Side-chain replacements in a nanobody designed against an acylphosphatase

The target was an acylphosphatase from Alteromonadales: MSERTLKAIVAGRVQGVFYRASVKQVAEQLGISGYAKNLANGEVEVEATGQDLKLIKFTEFLEQGPSKAEVEKVSWDYIQTKQFNGFEVQ

The starting nanobody, numbered sequentially along its chain, was: QWQLVESGGGLVQAGGSLRLSCTASGFTVSTVYMGWYRQTAGNEREWVAFIYLSGKTYYADSVKGRFTISRDNAKNTVYLQMNSLKPEDTAVYYCAALENTEENKEHWGQGTPVTVSS

This is the structural model for those sequences.
């Protein structure tokens, strides 16, 4: 099982625009578990566990976002692998 | 029907360069997510470089500035240009593609070994 975990910080107009809900939908389609969480500074924090290439497709969606979002920057890196139950909006 | 064939691996001295090629059949390389991974004996496979559908590229910190992923649509081929090679770059290098469909199937090449001697 070649699952990895990434942590991402998403900046831009990304709160109040269905960003986290859209991220959850894509994560579920890709078999990715984790969370997307609004931060006090207006950014969104994401941790995601999934298979190698499915995480790549997931990160491209993080950069695009849903139509009402305006994503300015996504910073992500792999972290130590974690397990999650499903994908949560926090 | 989808096939990925890597080539260009071999033995090279530290500080040298190699260009790996990954030729695809059954799909067009510009329509899918493509990447290079590598694996050393006894370790997990690690990512090296990705090319997004948009054409944007992303690299592991250990290779940034030394390796370049690129796409040649006319030849249906993805390359990994590896410069300033180090002994720690020694690994089997795999080309990989992810279908851009609801099934999200992963496709992997057979691997091409690279040995960097000191």
């Amino acid at each position: 099982m070649s699952e990895r975990t990434l942590k991402a910080i998403v900046a831009g107009r990304v709160q109040g625009v269905f960003y986290r809900a859209s991220v959850k939908q894509v994560a579920e389609q890709l078999g990715i578990s984790g969370y997307a969480k609004n931060l006090a500074n207006g950014e969104v924090e994401v941790e995601a566990t999934g298979q190698d290439l499915k995480l790549i497709k997931f990160t491209e969606f993080l950069e695009q976002g849903p139509s009402k979002a305006e994503v300015e920057k996504v910073s992500w890196d792999y972290i130590q692998t974690k397990q999650f139950n499903g994908f949560e909006v926090q | 029907q989808w096939q990925l064939v890597e080539s260009g691996g071999g033995l090279v001295q530290a500080g040298g360069s190699l260009r790996l090629s990954c030729t695809a059949s059954g799909f067009t390389v510009s329509t899918v997510y493509m990447g290079w991974y590598r694996q050393t004996a006894g370790n997990e496979r690690e990512w090296v470089a990705f090319i997004y559908l948009s054409g944007k590229t992303y690299y592991a910190d250990s290779v940034k500035g030394r390796f370049t992923i690129s796409r040649d649509n006319a030849k249906n081929t993805v390359y990994l240009q590896m410069n300033s090679l180090k002994p720690e770059d020694t690994a089997v290098y795999y080309c990989a593609a992810l279908e851009n469909t609801e099934e999200n199937k992963e496709h992997w090449g057979q691997g091409t070994p690279v040995t960097v001697s000191s």

Every structure here was predicted, and every verdict on binding rests on a computed interface score rather than a measurement.

The first design combined Phe50Asp in the nanobody's CDR2 with Glu99Asp in CDR3, and it was inferior by the score to the starting sequence, which remained the template. Phe50 had rested against the target's Ile56, while Glu99 had only grazed the target's Lys57. The variant could not be placed with confidence, so its new contacts were unknown. Losing hydrophobic cover over Ile56 may have been costly in this template, but the two replacements were not separated.

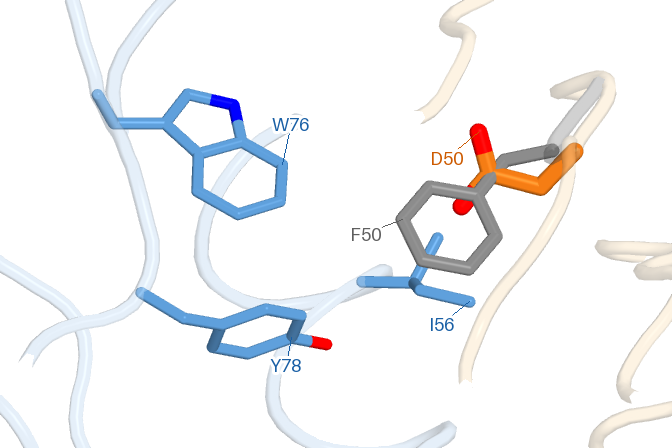
Phe50Asp is laid onto the template's pose, with the old side chain in gray, the new one in orange, and the target's Ile56, Trp76 and Tyr78 in blue. These views use one predicted model apiece and draw its polar contacts as dashes; the text goes by what most predictions agree on, which may be fewer bonds.

Asn104Tyr, in CDR3, left the score about where it had been. The asparagine had packed against the target's Leu30 and hydrogen-bonded to its Lys57, whereas the tyrosine lay across Leu30, Lys54 and Lys57 without that bond. Hydrogen bonds from the binder's Tyr33, Tyr52 and Asn100 also disappeared. The broader packing may have offset the polar losses, and the template was unchanged.

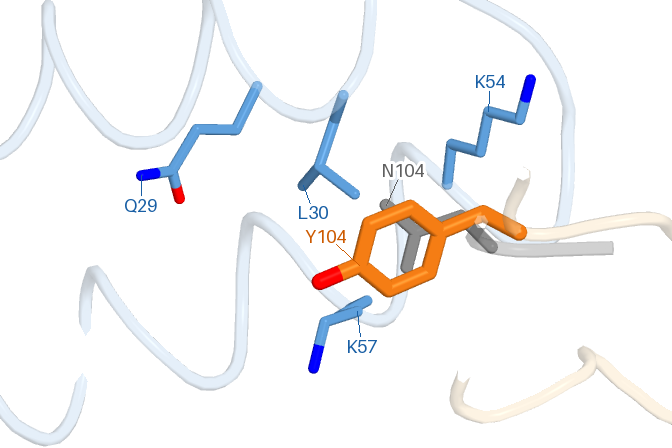
Asn104Tyr is shown with the target's Gln29, Leu30, Lys54 and Lys57.

Pairing Phe50Asp with Glu102Pro in CDR3 gave a design that was inferior by the score. Glu102 had made no lasting contact with the target, and again no reliable pose emerged. Suspicion fell on the replacement shared with the first design, which took the ring away from the target's Ile56, although a proline could also have altered the loop.

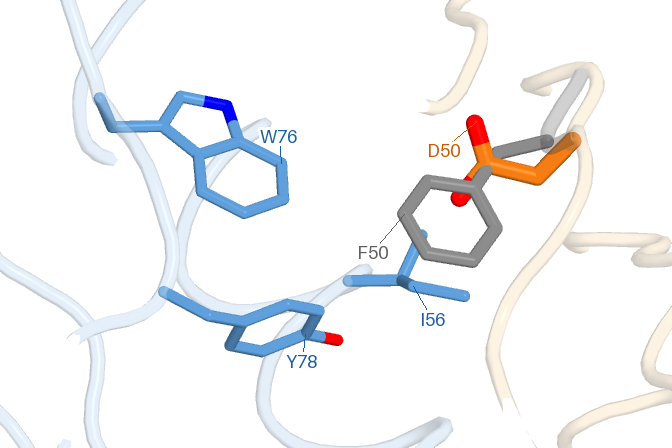
Phe50Asp is laid onto the template's pose beside the target's Ile56, Trp76 and Tyr78.

Glu99Asp on its own scored about level with the template and was not kept. Shortening the acidic side chain merely removed a glancing contact with the target's Lys57. This made Phe50Asp the likelier cause of the first design's setback, at least in the context of the starting sequence.

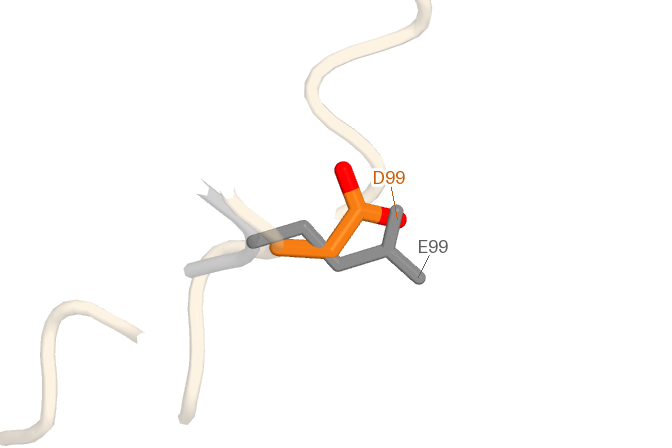
Glu99Asp is shown with no target residue near enough to be drawn.

The next design carried Tyr58Phe in CDR2 and Asn104Leu in CDR3, and the score was essentially unchanged. Without its hydroxyl, the ring at position 58 no longer rested on the target's Trp76 and only brushed its Glu63. Leu104 packed against the target's Leu30 and Lys54, but its side chain could not hydrogen-bond to Lys57. Position 104 thus seemed to tolerate quite different side chains that reached Leu30. Neither replacement was retained.

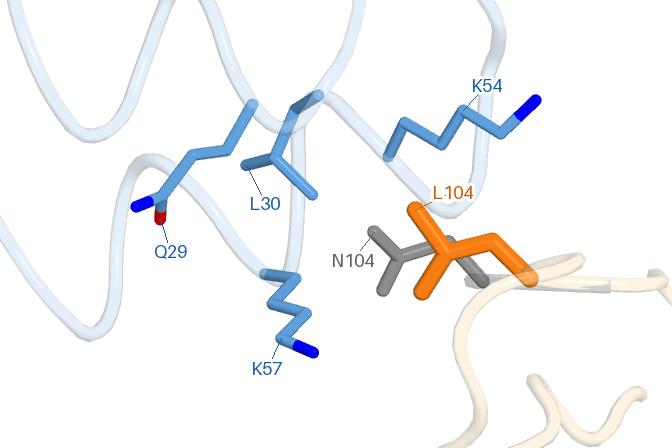
Asn104Leu appears among the target's Gln29, Leu30, Lys54 and Lys57.

Tyr52Thr in CDR2, together with Glu99Asp, was comparable to the template by the score. The small threonine still packed against the target's Glu60 but gave up the tyrosine's hydrogen bond to the target's Thr59. In CDR3, Asp99 and Thr101 made backbone hydrogen bonds to the target's Lys57 as Asn100 lost its own bond there. The binder's Tyr33 and Glu106 lost hydrogen bonds too, while new packing appeared on the target's Gln29 and Lys54. It looked like an even exchange, and the template stood.

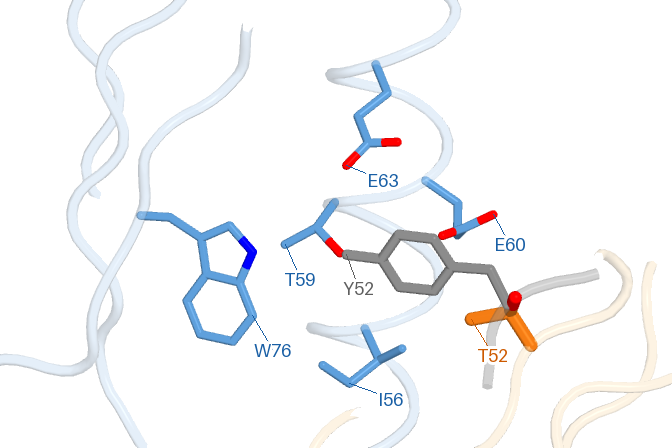
Tyr52Thr is shown with the target's Ile56, Thr59, Glu60, Glu63 and Trp76.

Met34Phe in CDR1, together with Tyr52Thr, was superior by the score, and this design became the template. Thr52 now both packed against the target's Glu60 and hydrogen-bonded to it, a natural pairing of hydroxyl and carboxylate. Phe34 just reached the target's Leu53, where methionine had made no steady contact. The binder's Phe50, Tyr58 and Trp108 gained packing on the target's Asp52, Ile56 and Met1, respectively, while some other contacts with Leu53 were lost. Since Thr52 had brought no gain in the preceding design, Phe34 may have helped by adjusting how the binding face sat, but it was never tested alone.

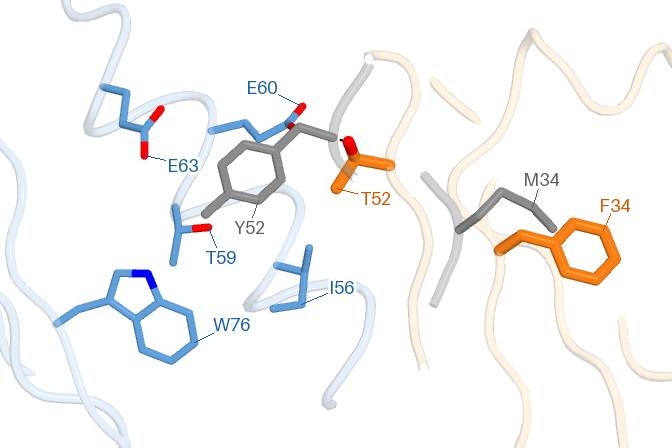
Tyr52Thr and Met34Phe are shown with the target's Ile56, Thr59, Glu60, Glu63 and Trp76.

With Tyr58Ser in CDR2 and Leu98Ser in CDR3, the design was inferior by the score to the new template. Tyr58 had covered the target's Ile56 and Trp76, and Leu98 had lain against its Leu53, Lys54 and Lys57. Ser58 only skimmed the target's Glu60, and Ser98 kept just Leu53. The pose shifted, bringing new framework contacts but separating the binder's Tyr33 from Glu60. Serines were probably too small and polar to cover this largely nonpolar surface, though the cost could not be divided between them.

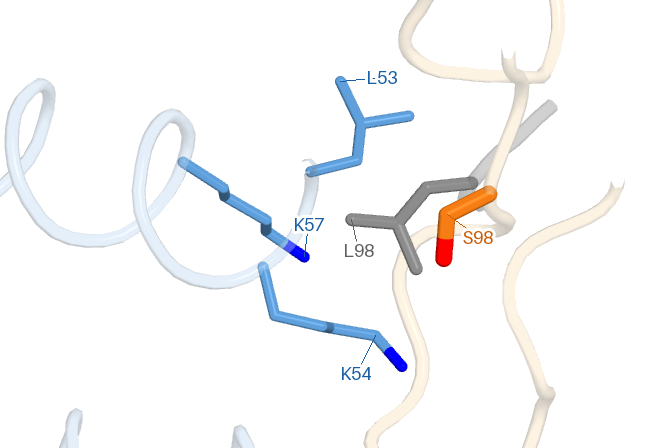
Leu98Ser is shown against the target's Leu53, Lys54 and Lys57.

Two CDR3 replacements, Glu99Asp and Glu103Tyr, proved superior by the score and were both carried forward. Residue 99 made a backbone hydrogen bond to the target's Lys57 before and after, and residue 103 had no steady target contact in either form. Elsewhere, the binder's Asn100 lost its hydrogen bond to Lys57. These contacts did not explain the gain.

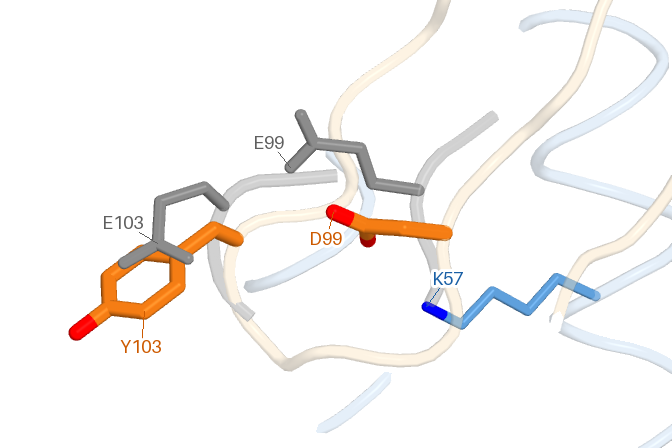
Glu99Asp and Glu103Tyr appear with the target's Lys57.

Phe50Tyr and Glu102Tyr came next, and by the score the pair was inferior. Tyr50 preserved the ring's packing on the target's Asp52, Leu53 and Ile56 and added a hydrogen bond to its Tyr78. Tyr102 settled against the target's Gln29, which the glutamate had scarcely reached, and Asn100 regained its bond to Lys57. However, the binder's Tyr33 left Leu53, and the framework residues Glu44 and Arg45 lost contacts with the target's N-terminal Ser2 and Met1. Those losses may have outweighed the local gains, and the pair was dropped.

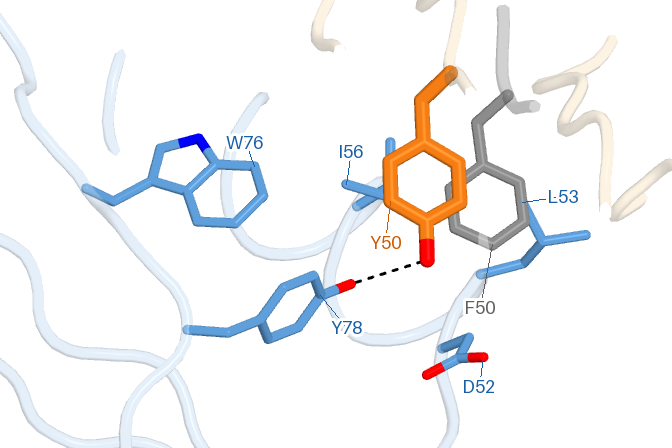
Phe50Tyr is shown with the target's Asp52, Leu53, Ile56, Trp76 and Tyr78.

The single replacement Glu102Gly was inferior by the score. The faint contact with the target's Gln29 vanished, as did the packing of the binder's Tyr33 and Glu106 on the target's Leu53 and Lys54, although Asn100 again bonded to Lys57. So marginal a side-chain contact seemed unlikely to matter much in itself. An effect on the shape or flexibility of CDR3 was more plausible, and the template stayed as it was.

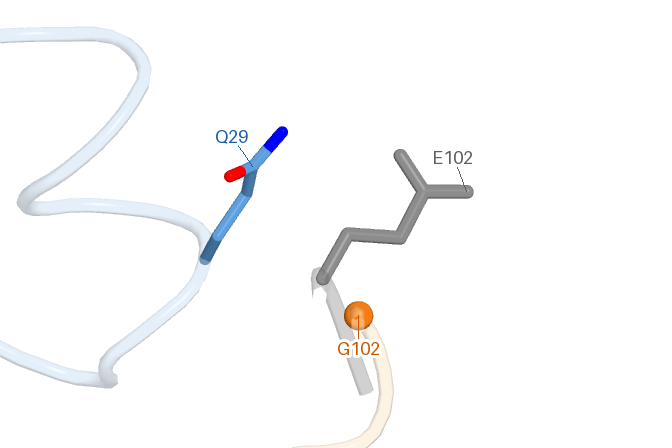
Glu102Gly is shown near the target's Gln29.

Phe50Asp, made alone on this template, was superior by the score and was adopted. The aspartate still touched the target's Ile56, gave up the ring's packing on Leu53, and sat close to the target's Asp52, a like-charge pairing that would normally be unfavorable. Around it, the binder's Tyr37 gained a hydrogen bond to that Asp52, Thr52 came to rest on Ile56, and Ser54 made a backbone hydrogen bond to the target's Glu60. Tyr33 and Glu106 lost the same packing as in the glycine design, so those losses were evidently not decisive by themselves.

The smaller side chain may have let its neighbors settle onto the target helix. Both earlier designs containing Phe50Asp had been inferior, but they still had Met34 and the bulky Tyr52, among other differences. The value of this replacement therefore appeared to depend on its surroundings.

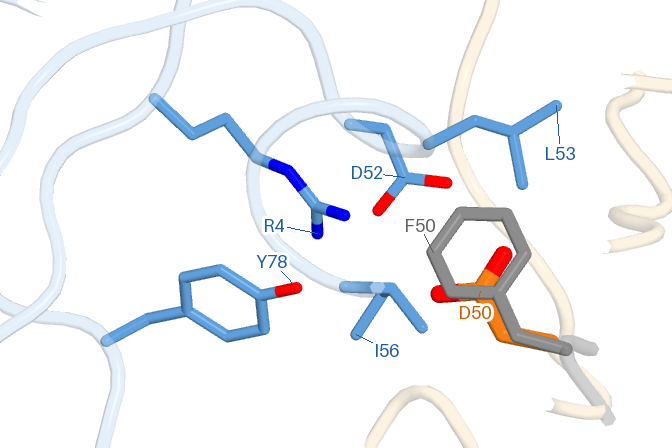
Phe50Asp is shown with the target's Arg4, Asp52, Leu53, Ile56 and Tyr78.

Val32Phe in CDR1 and Glu102Pro in CDR3 yielded a design superior by the score, which took over as the template. Neither position made steady contact with the target before or after. The binder's Asp99, however, gained a salt bridge to the target's Lys57, while Ser54 lost its backbone hydrogen bond to Glu60. Proline may have held CDR3 in a shape that suited the salt bridge, or Phe32 may have altered how the loops packed. Neither could be credited separately.

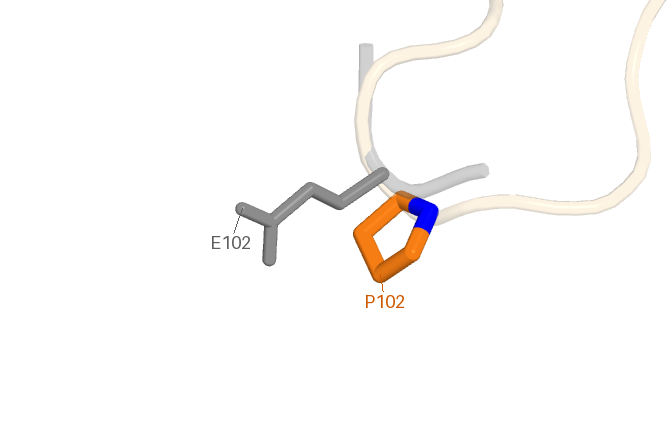
Glu102Pro is shown with no target residue within drawing range.

The score hardly moved with Lys105Leu in CDR3, and the replacement was not kept. Neither lysine nor leucine engaged the target steadily, which fit the neutral result. The framework's Glu44 and Trp47 gained hydrogen bonds to the target's Ser2 backbone and Asp52, respectively, without evident benefit.

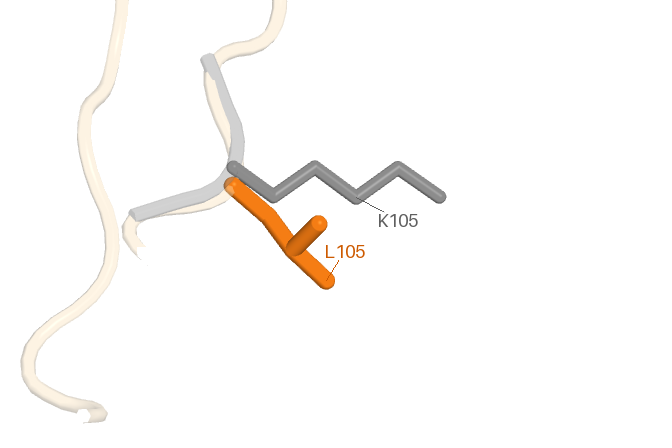
Lys105Leu appears with no target residue close enough to include.

Combining Asp50Phe with Leu98Tyr made the design far inferior by the score. In the template, Asp50 had touched the target's Ile56, and Leu98 had fitted against its Leu53, Lys54 and Lys57. The variant gave no trustworthy pose for comparison. Restoring Phe50 undid an earlier gain, and tyrosine may have been too bulky for the leucine's site, but their shares of the loss were unknown.

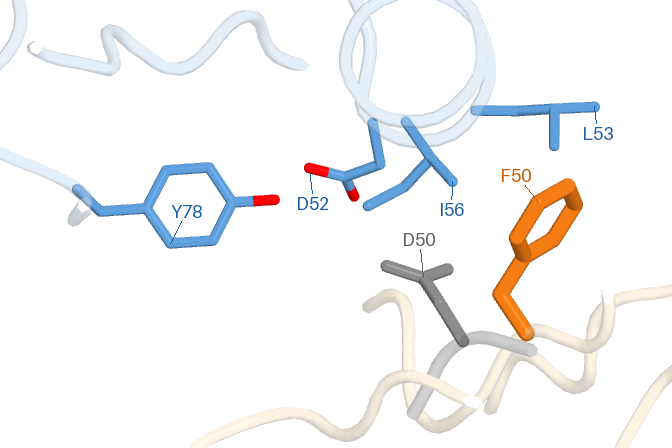
Asp50Phe is shown with the target's Asp52, Leu53, Ile56 and Tyr78.

Asn100Gln, in CDR3, was far inferior to the template by the score. The asparagine had only lightly touched the target's Lys57, and the glutamine made a backbone hydrogen bond to it. Meanwhile, the binder's Asp99 lost its salt bridge to that lysine, and Tyr33 lost its hydrogen bond to the target's Glu60 while gaining packing on Ile56. One extra methylene had apparently rearranged the polar network around Lys57 and Glu60, at a cost the new contacts did not repay.

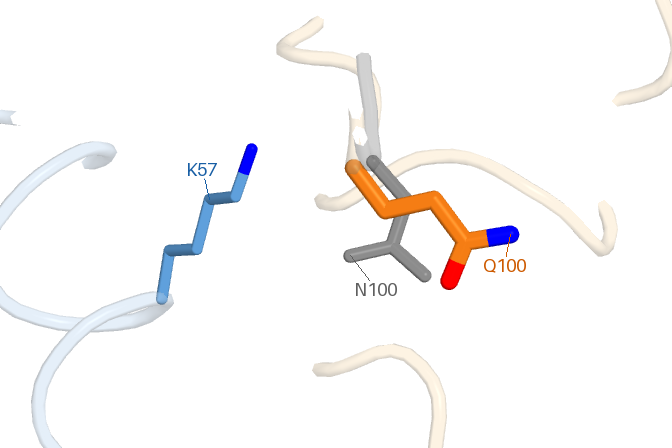
Asn100Gln is shown beside the target's Lys57.

The best design overall was the one that introduced Val32Phe and Glu102Pro, on top of Met34Phe, Phe50Asp, Tyr52Thr, Glu99Asp and Glu103Tyr. It was far superior to the starting nanobody by the score, and its interface was predicted with moderate confidence.

Its sequence was: QWQLVESGGGLVQAGGSLRLSCTASGFTVSTFYFGWYRQTAGNEREWVADITLSGKTYYADSVKGRFTISRDNAKNTVYLQMNSLKPEDTAVYYCAALDNTPYNKEHWGQGTPVTVSS

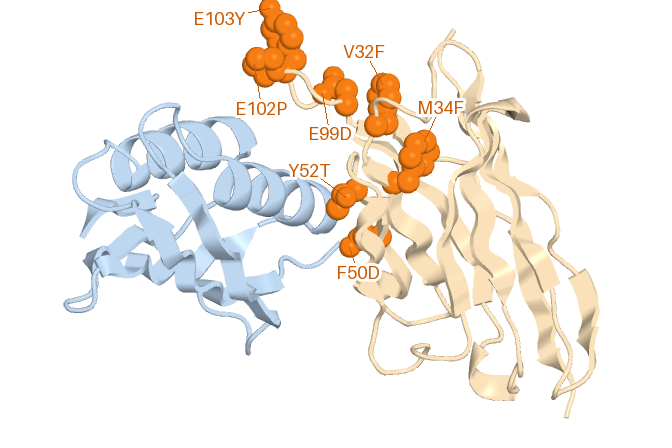
The whole final complex is shown with the target in pale blue, the binder in pale orange, and the side chains that differ from the start as orange spheres.

The predictions favored a binder that covered the target's helical stretch from Asp52 to Glu63, packing its nonpolar parts and supplying partners for its charges. The target's Lys57 was met by the carboxylate of Asp99, backbone hydrogen bonds from residues 99 and 101, and a hydrogen bond from Asn104. Its Glu60 took hydrogen bonds from the binder's Tyr33, Thr52 and Ser54, and its Glu63 paired with the binder's Lys56. For packing, the favored choices were a leucine at 98 against the target's Leu53 and neighboring lysines, and an aromatic ring at 58 over its Ile56 and Trp76. The framework's Tyr37, Glu44, Trp47 and Trp108 extended the interface across the target's Asp52, Tyr78 and N terminus.

The predictions preferred aspartate to phenylalanine at binder position 50 only in a template that already held Phe34 and the small Thr52. They also favored Phe32 with Pro102, and Tyr103 with Asp99, although only as pairs, while positions 104 and 105 appeared tolerant. They disfavored serines at 58 and 98 together, tyrosine at 98 alongside a restored Phe50, tyrosines at 50 and 102 together, glycine at 102, and glutamine at 100. Added contacts alone did not ensure better predicted binding, particularly when they displaced the existing partners of the target's Lys57 and Glu60.